Design review of a minibinder against poly(beta-D-mannuronate) C5 epimerase 6

The target was poly(beta-D-mannuronate) C5 epimerase 6 from the Azotobacter group, possibly a single domain of it, and the binder was a 75-residue miniprotein. All structures and binding effects described here were inferred by computation, and none was observed.

Target sequence: ADPGVEGTPVVGSDLDDELHGTLGSEQILGGGGADQLYGYAGNDLLDGGAGRDKLSGGEGADTFRFALREDSHRSPLGTFGDRILDFDPSQDRIDVSALGFSGLGNGYAGSLAVSVSDDGTRTYLKSYEADAQGLSFEVALEGDHAAALSADNIVFAATDAAAAGELGVIGASGQPDDPTV

Starting design: SSRRERALRRLRDLQEEWQASGDSGRVRLAPGTMEALGRRWLETGKGEAALRRLADKMDDPDIRRRFDEALRELA

Structure prediction before any mutation:
């Protein structure tokens, strides 16, 4: 369990579950299936698990965790990405630290790209590189968050950023918004 | 008030009854969620919509009726 969270986690099954937390801080773990997770209030950790999940943190500083690429992805068989329904970029975080991405960029070389749907109603955080299983990370956020997403609200893999200075800067994080390639 | 506090306790008890009955299906609530939402409603005005969405998932007419009564006492 997350050390900062009170009480027993709300845990789903391998089936499509609808999980409701309290108004305090807790972990909500969907498991398998296409789940719906509601944190309401408090500083919650939401982990949809496998399947195409809908995640609502509610009020407070919430963390949306993606521990495996299969948790939220695109593949040759289709799109199986989760949706974050109410992301608040001033308080919430997207935790992809387990997935090996080092920053925002063009979606290649360990970076994640940010793009907005044609109608402006969704923001995608995604990789254009498939892993050995053919899975490319992708998650959708309701709303237009392209300007607000940054290293301040996305938790990337731990790197030695100072030791990674062969380019001299953290250039991937400074690339122009919304590169599609 | 004591009337509103009794309604909040009733929400807590109804949550447990609903969960134990099997009527909730795959809807799972952390302990005390309905009571907390009711208290939030009284304190801030928020939470009413969540409680009404949960009521709409109650297929047992007796559980639903008693839940609606508790909500009316909070309003």

The starting design laid a short strand along the target's, with binder R26, R28 and A30 making backbone hydrogen bonds to target E18 and H20. From helix 2, binder T33 hydrogen-bonded to the backbone of target G21, A36 and R40 rested on target L23, and L37 met target Y40. Binder R40 and K46 formed salt bridges with target E59. From helix 3, binder A50, L54 and K57 met target Y40, H20 and E18, respectively. Each mutant was compared with the reference, the best design up to that point.

1. A50P replaced a helix 3 alanine that lay against target Y40. With it applied, predicted binding was enhanced, and the mutant became the reference. P50 kept that contact, while binder R26 lost touch with target D17. Proline may have offered the tyrosine more nonpolar surface or stiffened the start of the helix.

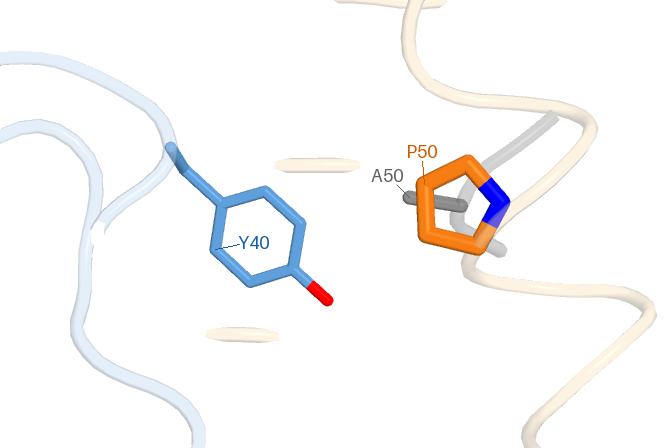
A50P beside target Y40, with the old side chain gray, the new one orange and target residues blue. These views use one predicted model apiece and draw its polar contacts as dashes; the text counts only contacts that most of the models share.

2. R26K changed a loop arginine that touched target L15 and D16 and bonded to E18 through its backbone. Checked in silico, it looked like a wash and was not kept. K26 gave up only L15, and binder R28 gained a salt bridge to target D17. Lysine's similar charge and flexibility probably made it an adequate stand-in.

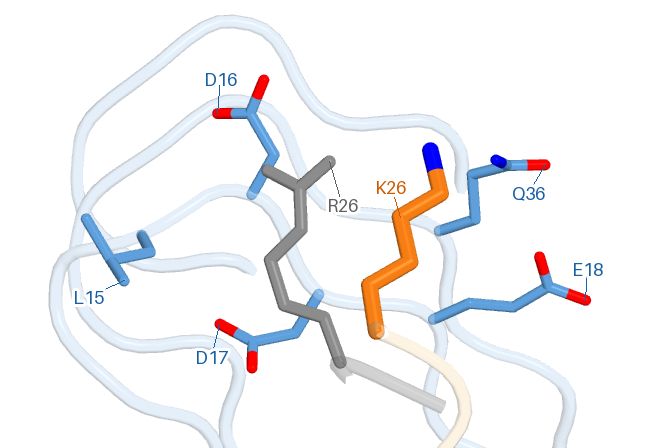
R26K with target L15, D16, D17 and E18.

3. R53Y altered a helix 3 arginine that only grazed target Y38. It was flagged as probably looser than the reference and set aside. Y53 lay against target E18 and H20 and hydrogen-bonded to E18, while binder K57 lost its close fit against E18. The new contacts may not have repaid the loss of a positive charge near that glutamate.

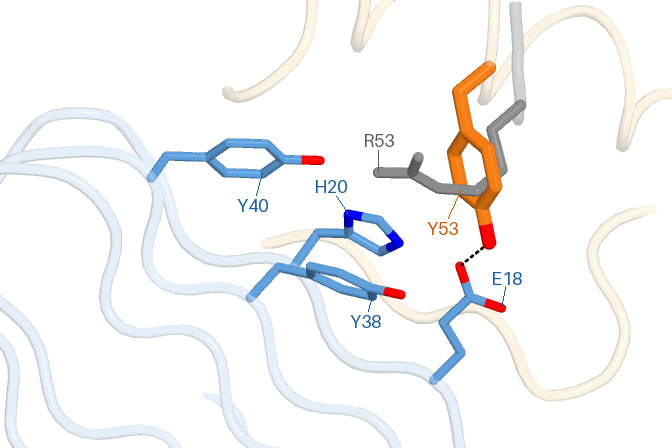
R53Y with target E18, H20, Y38 and Y40.

4. R40V shortened the helix 2 residue that rested on target L23 and paired with target E59. The modelled grip loosened sharply, and the mutant was dropped. No reliable binding pose emerged, so its contacts could not be read. Valine was probably too short to span this patch, and it also suits helices poorly.

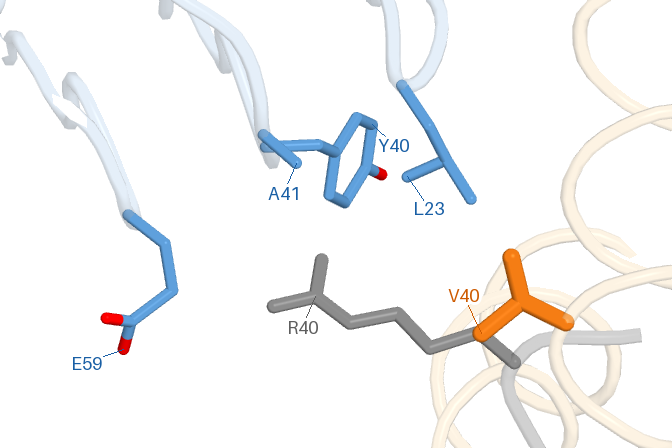
R40V with target L23, Y40, A41 and E59.

5. R40W replaced the same arginine, with its contacts to target L23 and E59. With this substitution, predicted binding was greatly enhanced, and the mutant became the reference. W40 lost the salt bridge but spread across target L23, Y40, A41 and E59. Taken with the valine result, this suggested that reach and broad surface mattered more here than charge.

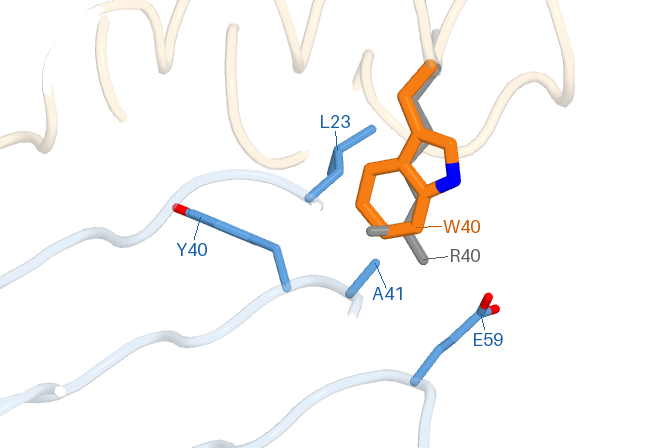
R40W with target L23, Y40, A41 and E59.

6. A36L enlarged a helix 2 alanine that sat against target L23. In silico it looked like a major downgrade, and it was discarded. L36 touched target T22 as well as L23. The helix probably passed too close to this target loop to accommodate a leucine comfortably.

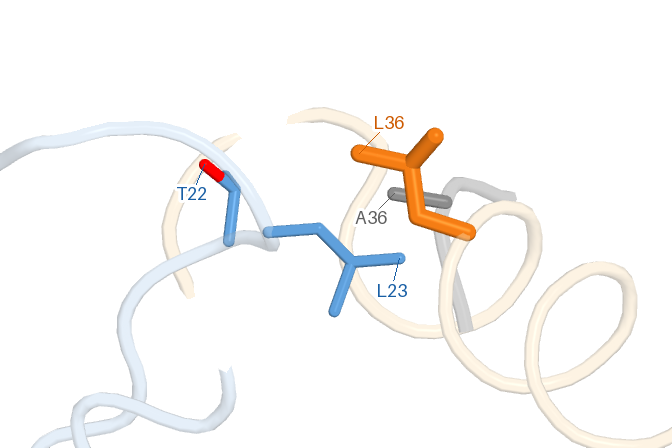
A36L with target T22 and L23.

7. L54V trimmed the helix 3 leucine that leaned on target H20. It was flagged as probably weaker than the reference and was not kept. V54 only brushed H20, and binder K57 no longer nestled against target E18. Leucine's extra length appeared necessary to cover the histidine ring.

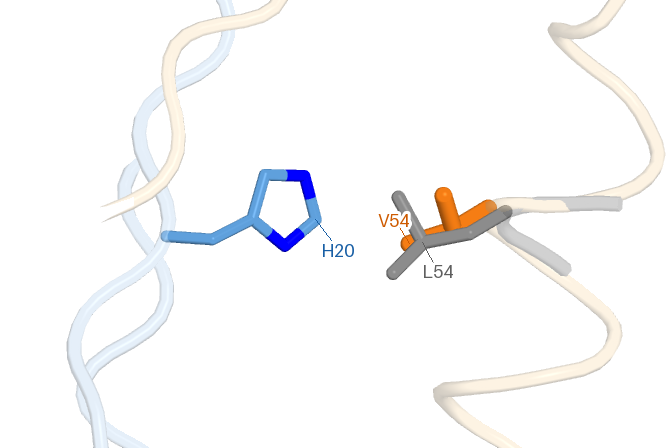
L54V with target H20.

8. L14V changed a helix 1 leucine that had no persistent target contact. The computed grip neither tightened nor loosened, so the reference stood. V14 also stayed off the target, and although binder W40 lost contact with target A41, that seemed to cost little.

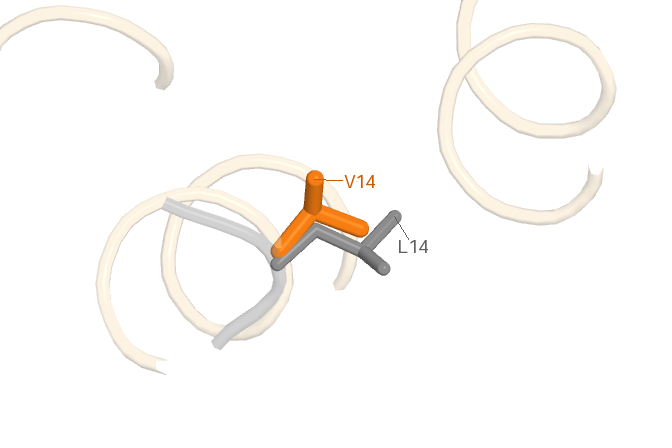
L14V, with no target residue near enough to draw.

9. R28Y replaced the strand arginine that paired with target D17, touched L19 and made backbone bonds to E18 and H20. With it applied, binding was presumably reduced, and the reference was retained. Y28 kept the backbone bonds and touched target G12, D17 and L19, but the salt bridge was gone. Binder V27 also lost target E18, and W40 lost target A41. A neutral ring probably suited the aspartate less well than arginine did.

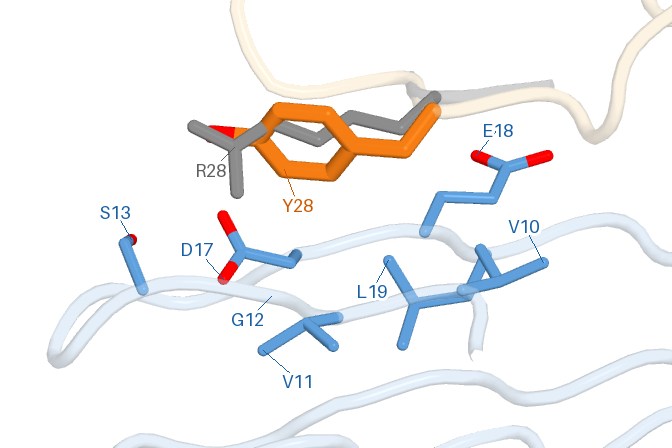
R28Y with target G12, D17, E18 and L19.

10. A30I enlarged a loop alanine that touched target G21 and bonded to the H20 backbone. Checked in silico, it looked like a downgrade and was dropped. I30 kept both interactions and added target V10, T22 and E26, so the contacts alone did not explain the result. A branched side chain may have crowded the end of the paired strands.

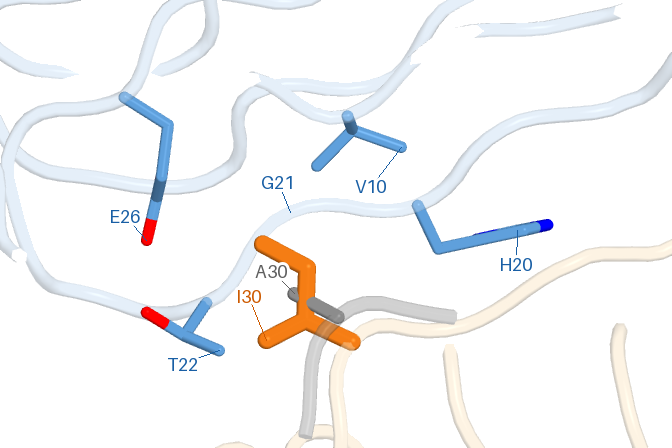
A30I with target V10, H20, G21, T22 and E26.

11. R26W changed the loop arginine, which now touched target L15, D16 and D17 and still bonded to E18. It was flagged as probably looser than the reference and set aside. W26 kept everything but L15. Lysine had lost L15 with no clear penalty, so the bulky, rigid ring was the likelier cause.

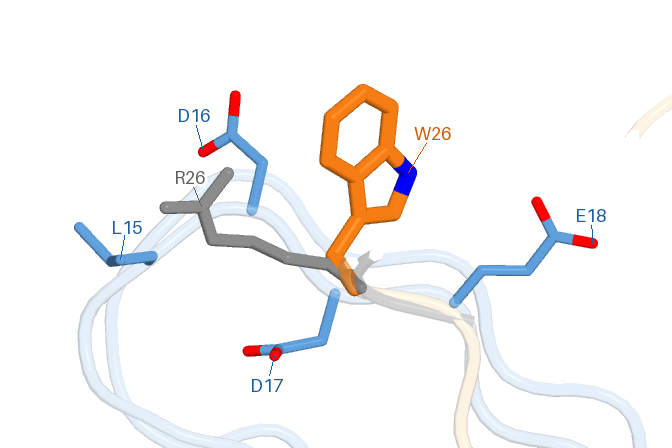
R26W with target L15, D16, D17 and E18.

12. R26M put methionine in place of that same arginine beside target L15, D16 and D17. The predicted grip was essentially unchanged, and R26 stayed. M26 kept L15 and the backbone bond to E18 but left both aspartates. Across the variants tried here, a slender, flexible side chain seemed to matter more than charge.

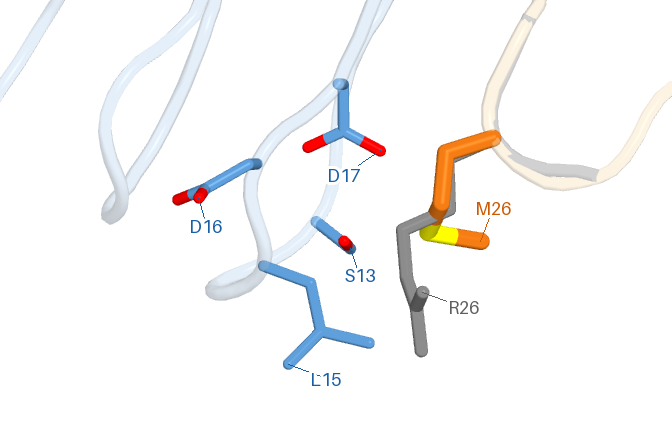
R26M with target S13, L15, D16 and D17.

13. P31Y replaced a loop proline that made only glancing contact with target T22. With it applied, binding was presumably maintained, and the reference stood. Y31 likewise only skimmed T22, and binder W40 lost target A41. The ring apparently found little target surface to use.

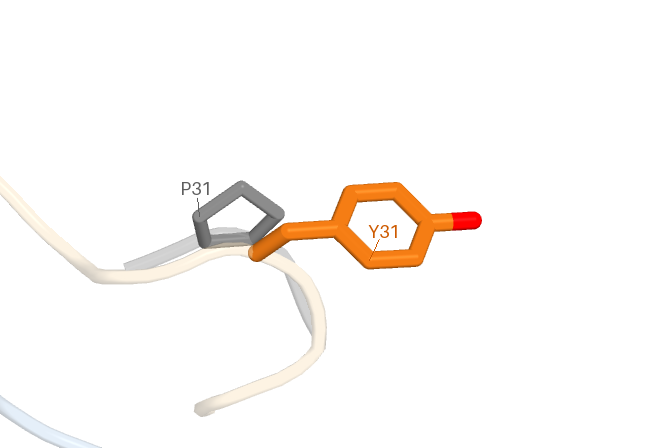
P31Y, with no target residue near enough to draw.

14. L37I swapped the helix 2 leucine against target Y40 for its isomer. In silico it looked like a severe downgrade, and it was discarded. I37 still met Y40, but binder A30 lost its backbone bond to target H20 and its contact with G21, and binder T33 lost its bond to G21. Branching next to the backbone may have shifted the helix and unseated the adjoining loop.

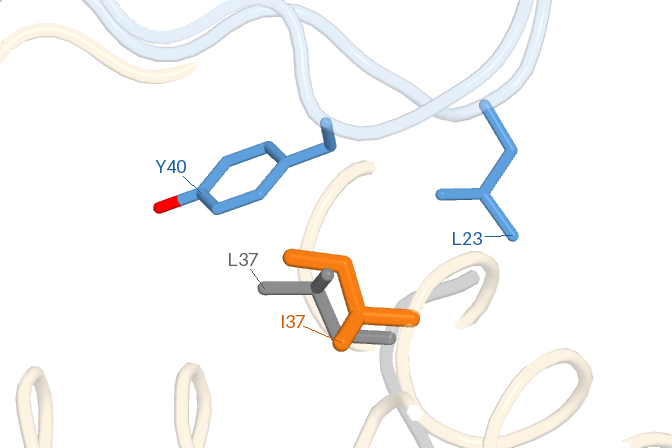
L37I with target L23 and Y40.

15. F67S replaced a helix 4 phenylalanine that had no lasting contact with the target. It was flagged as probably tighter and became the reference. S67 made no steady contact either, and binder K57 lost its close fit against target E18 while keeping the salt bridge. The contacts did not explain the gain, which may have come indirectly from the way the helices settled.

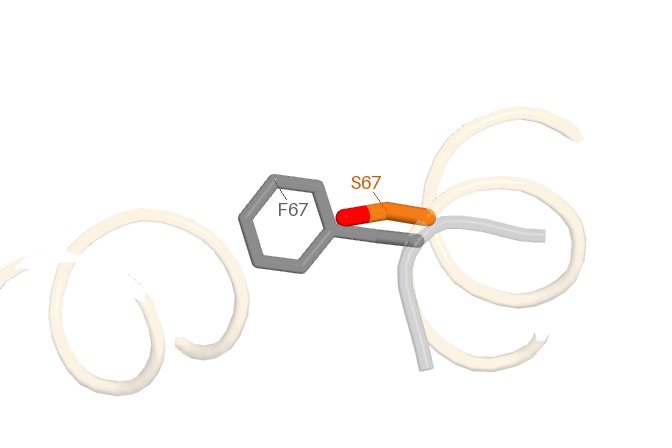
F67S, with no target residue near enough to draw.

16. I63L changed another helix 4 residue that stood clear of the target. The modelled grip neither tightened nor loosened, and I63 was retained. L63 remained off the interface. A salt bridge from binder R53 to target E18, present in the new reference, disappeared without evident cost.

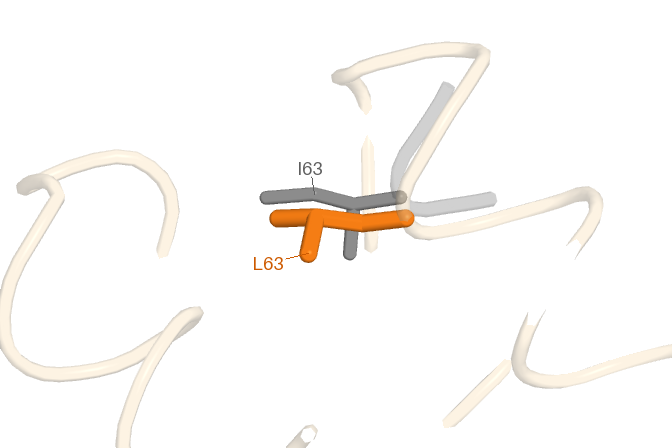
I63L, with no target residue near enough to draw.

17. L42I altered a helix 2 leucine with no stable target contact. With it applied, predicted binding was maintained, so the reference stood. I42 also stayed off the target, and binder R53 again lost its salt bridge to target E18. This swap was probably easier to absorb here than at position 37, within the interface.

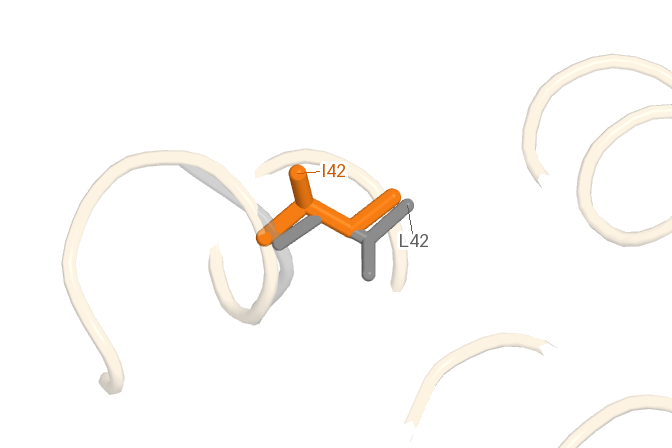
L42I, with no target residue near enough to draw.

The best design carried R40W, A50P and F67S. It was predicted to bind far better than the start, with a confidently modelled interface.

Final design: SSRRERALRRLRDLQEEWQASGDSGRVRLAPGTMEALGRWWLETGKGEAPLRRLADKMDDPDIRRRSDEALRELA

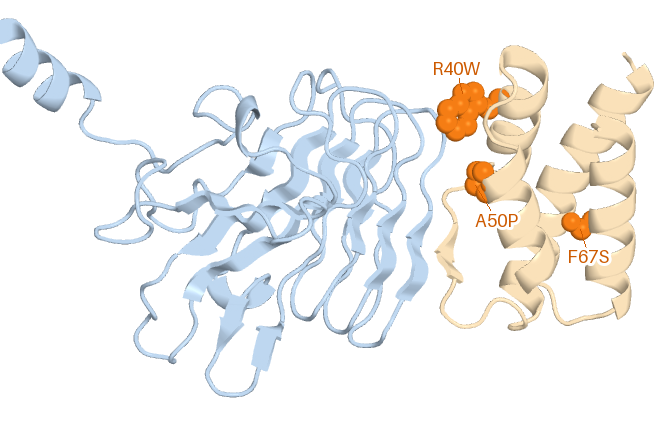
The whole final complex, with the target pale blue, the binder pale orange and the side chains that differ from the start as orange spheres.

The predictions favored a binder that paired its backbone with target E18 and H20, held target G21 through A30 and T33, and covered the patch around target L23 and Y40. The largest gain came from tryptophan at binder position 40, supported near the target tyrosine by leucine at 37 and proline at 50. Leucine was preferred at binder 54, over target H20, and arginine at 28, beside target D17. Binder K46, R53 and K57 supplied positive charge to target E59 and E18, although the R53 salt bridge appeared dispensable. Binder position 26 accepted flexible side chains, charged or not, and serine was favored at 67 for reasons that remained unclear.

The predictions argued against enlarging the binder's alanines at 30 and 36, against valine at 40 or 54 and isoleucine at 37, and against the aromatic rings tried at 26, 28 and 53. Several of those mutants touched more of the target yet were predicted to bind less well, so added contact alone was a poor guide.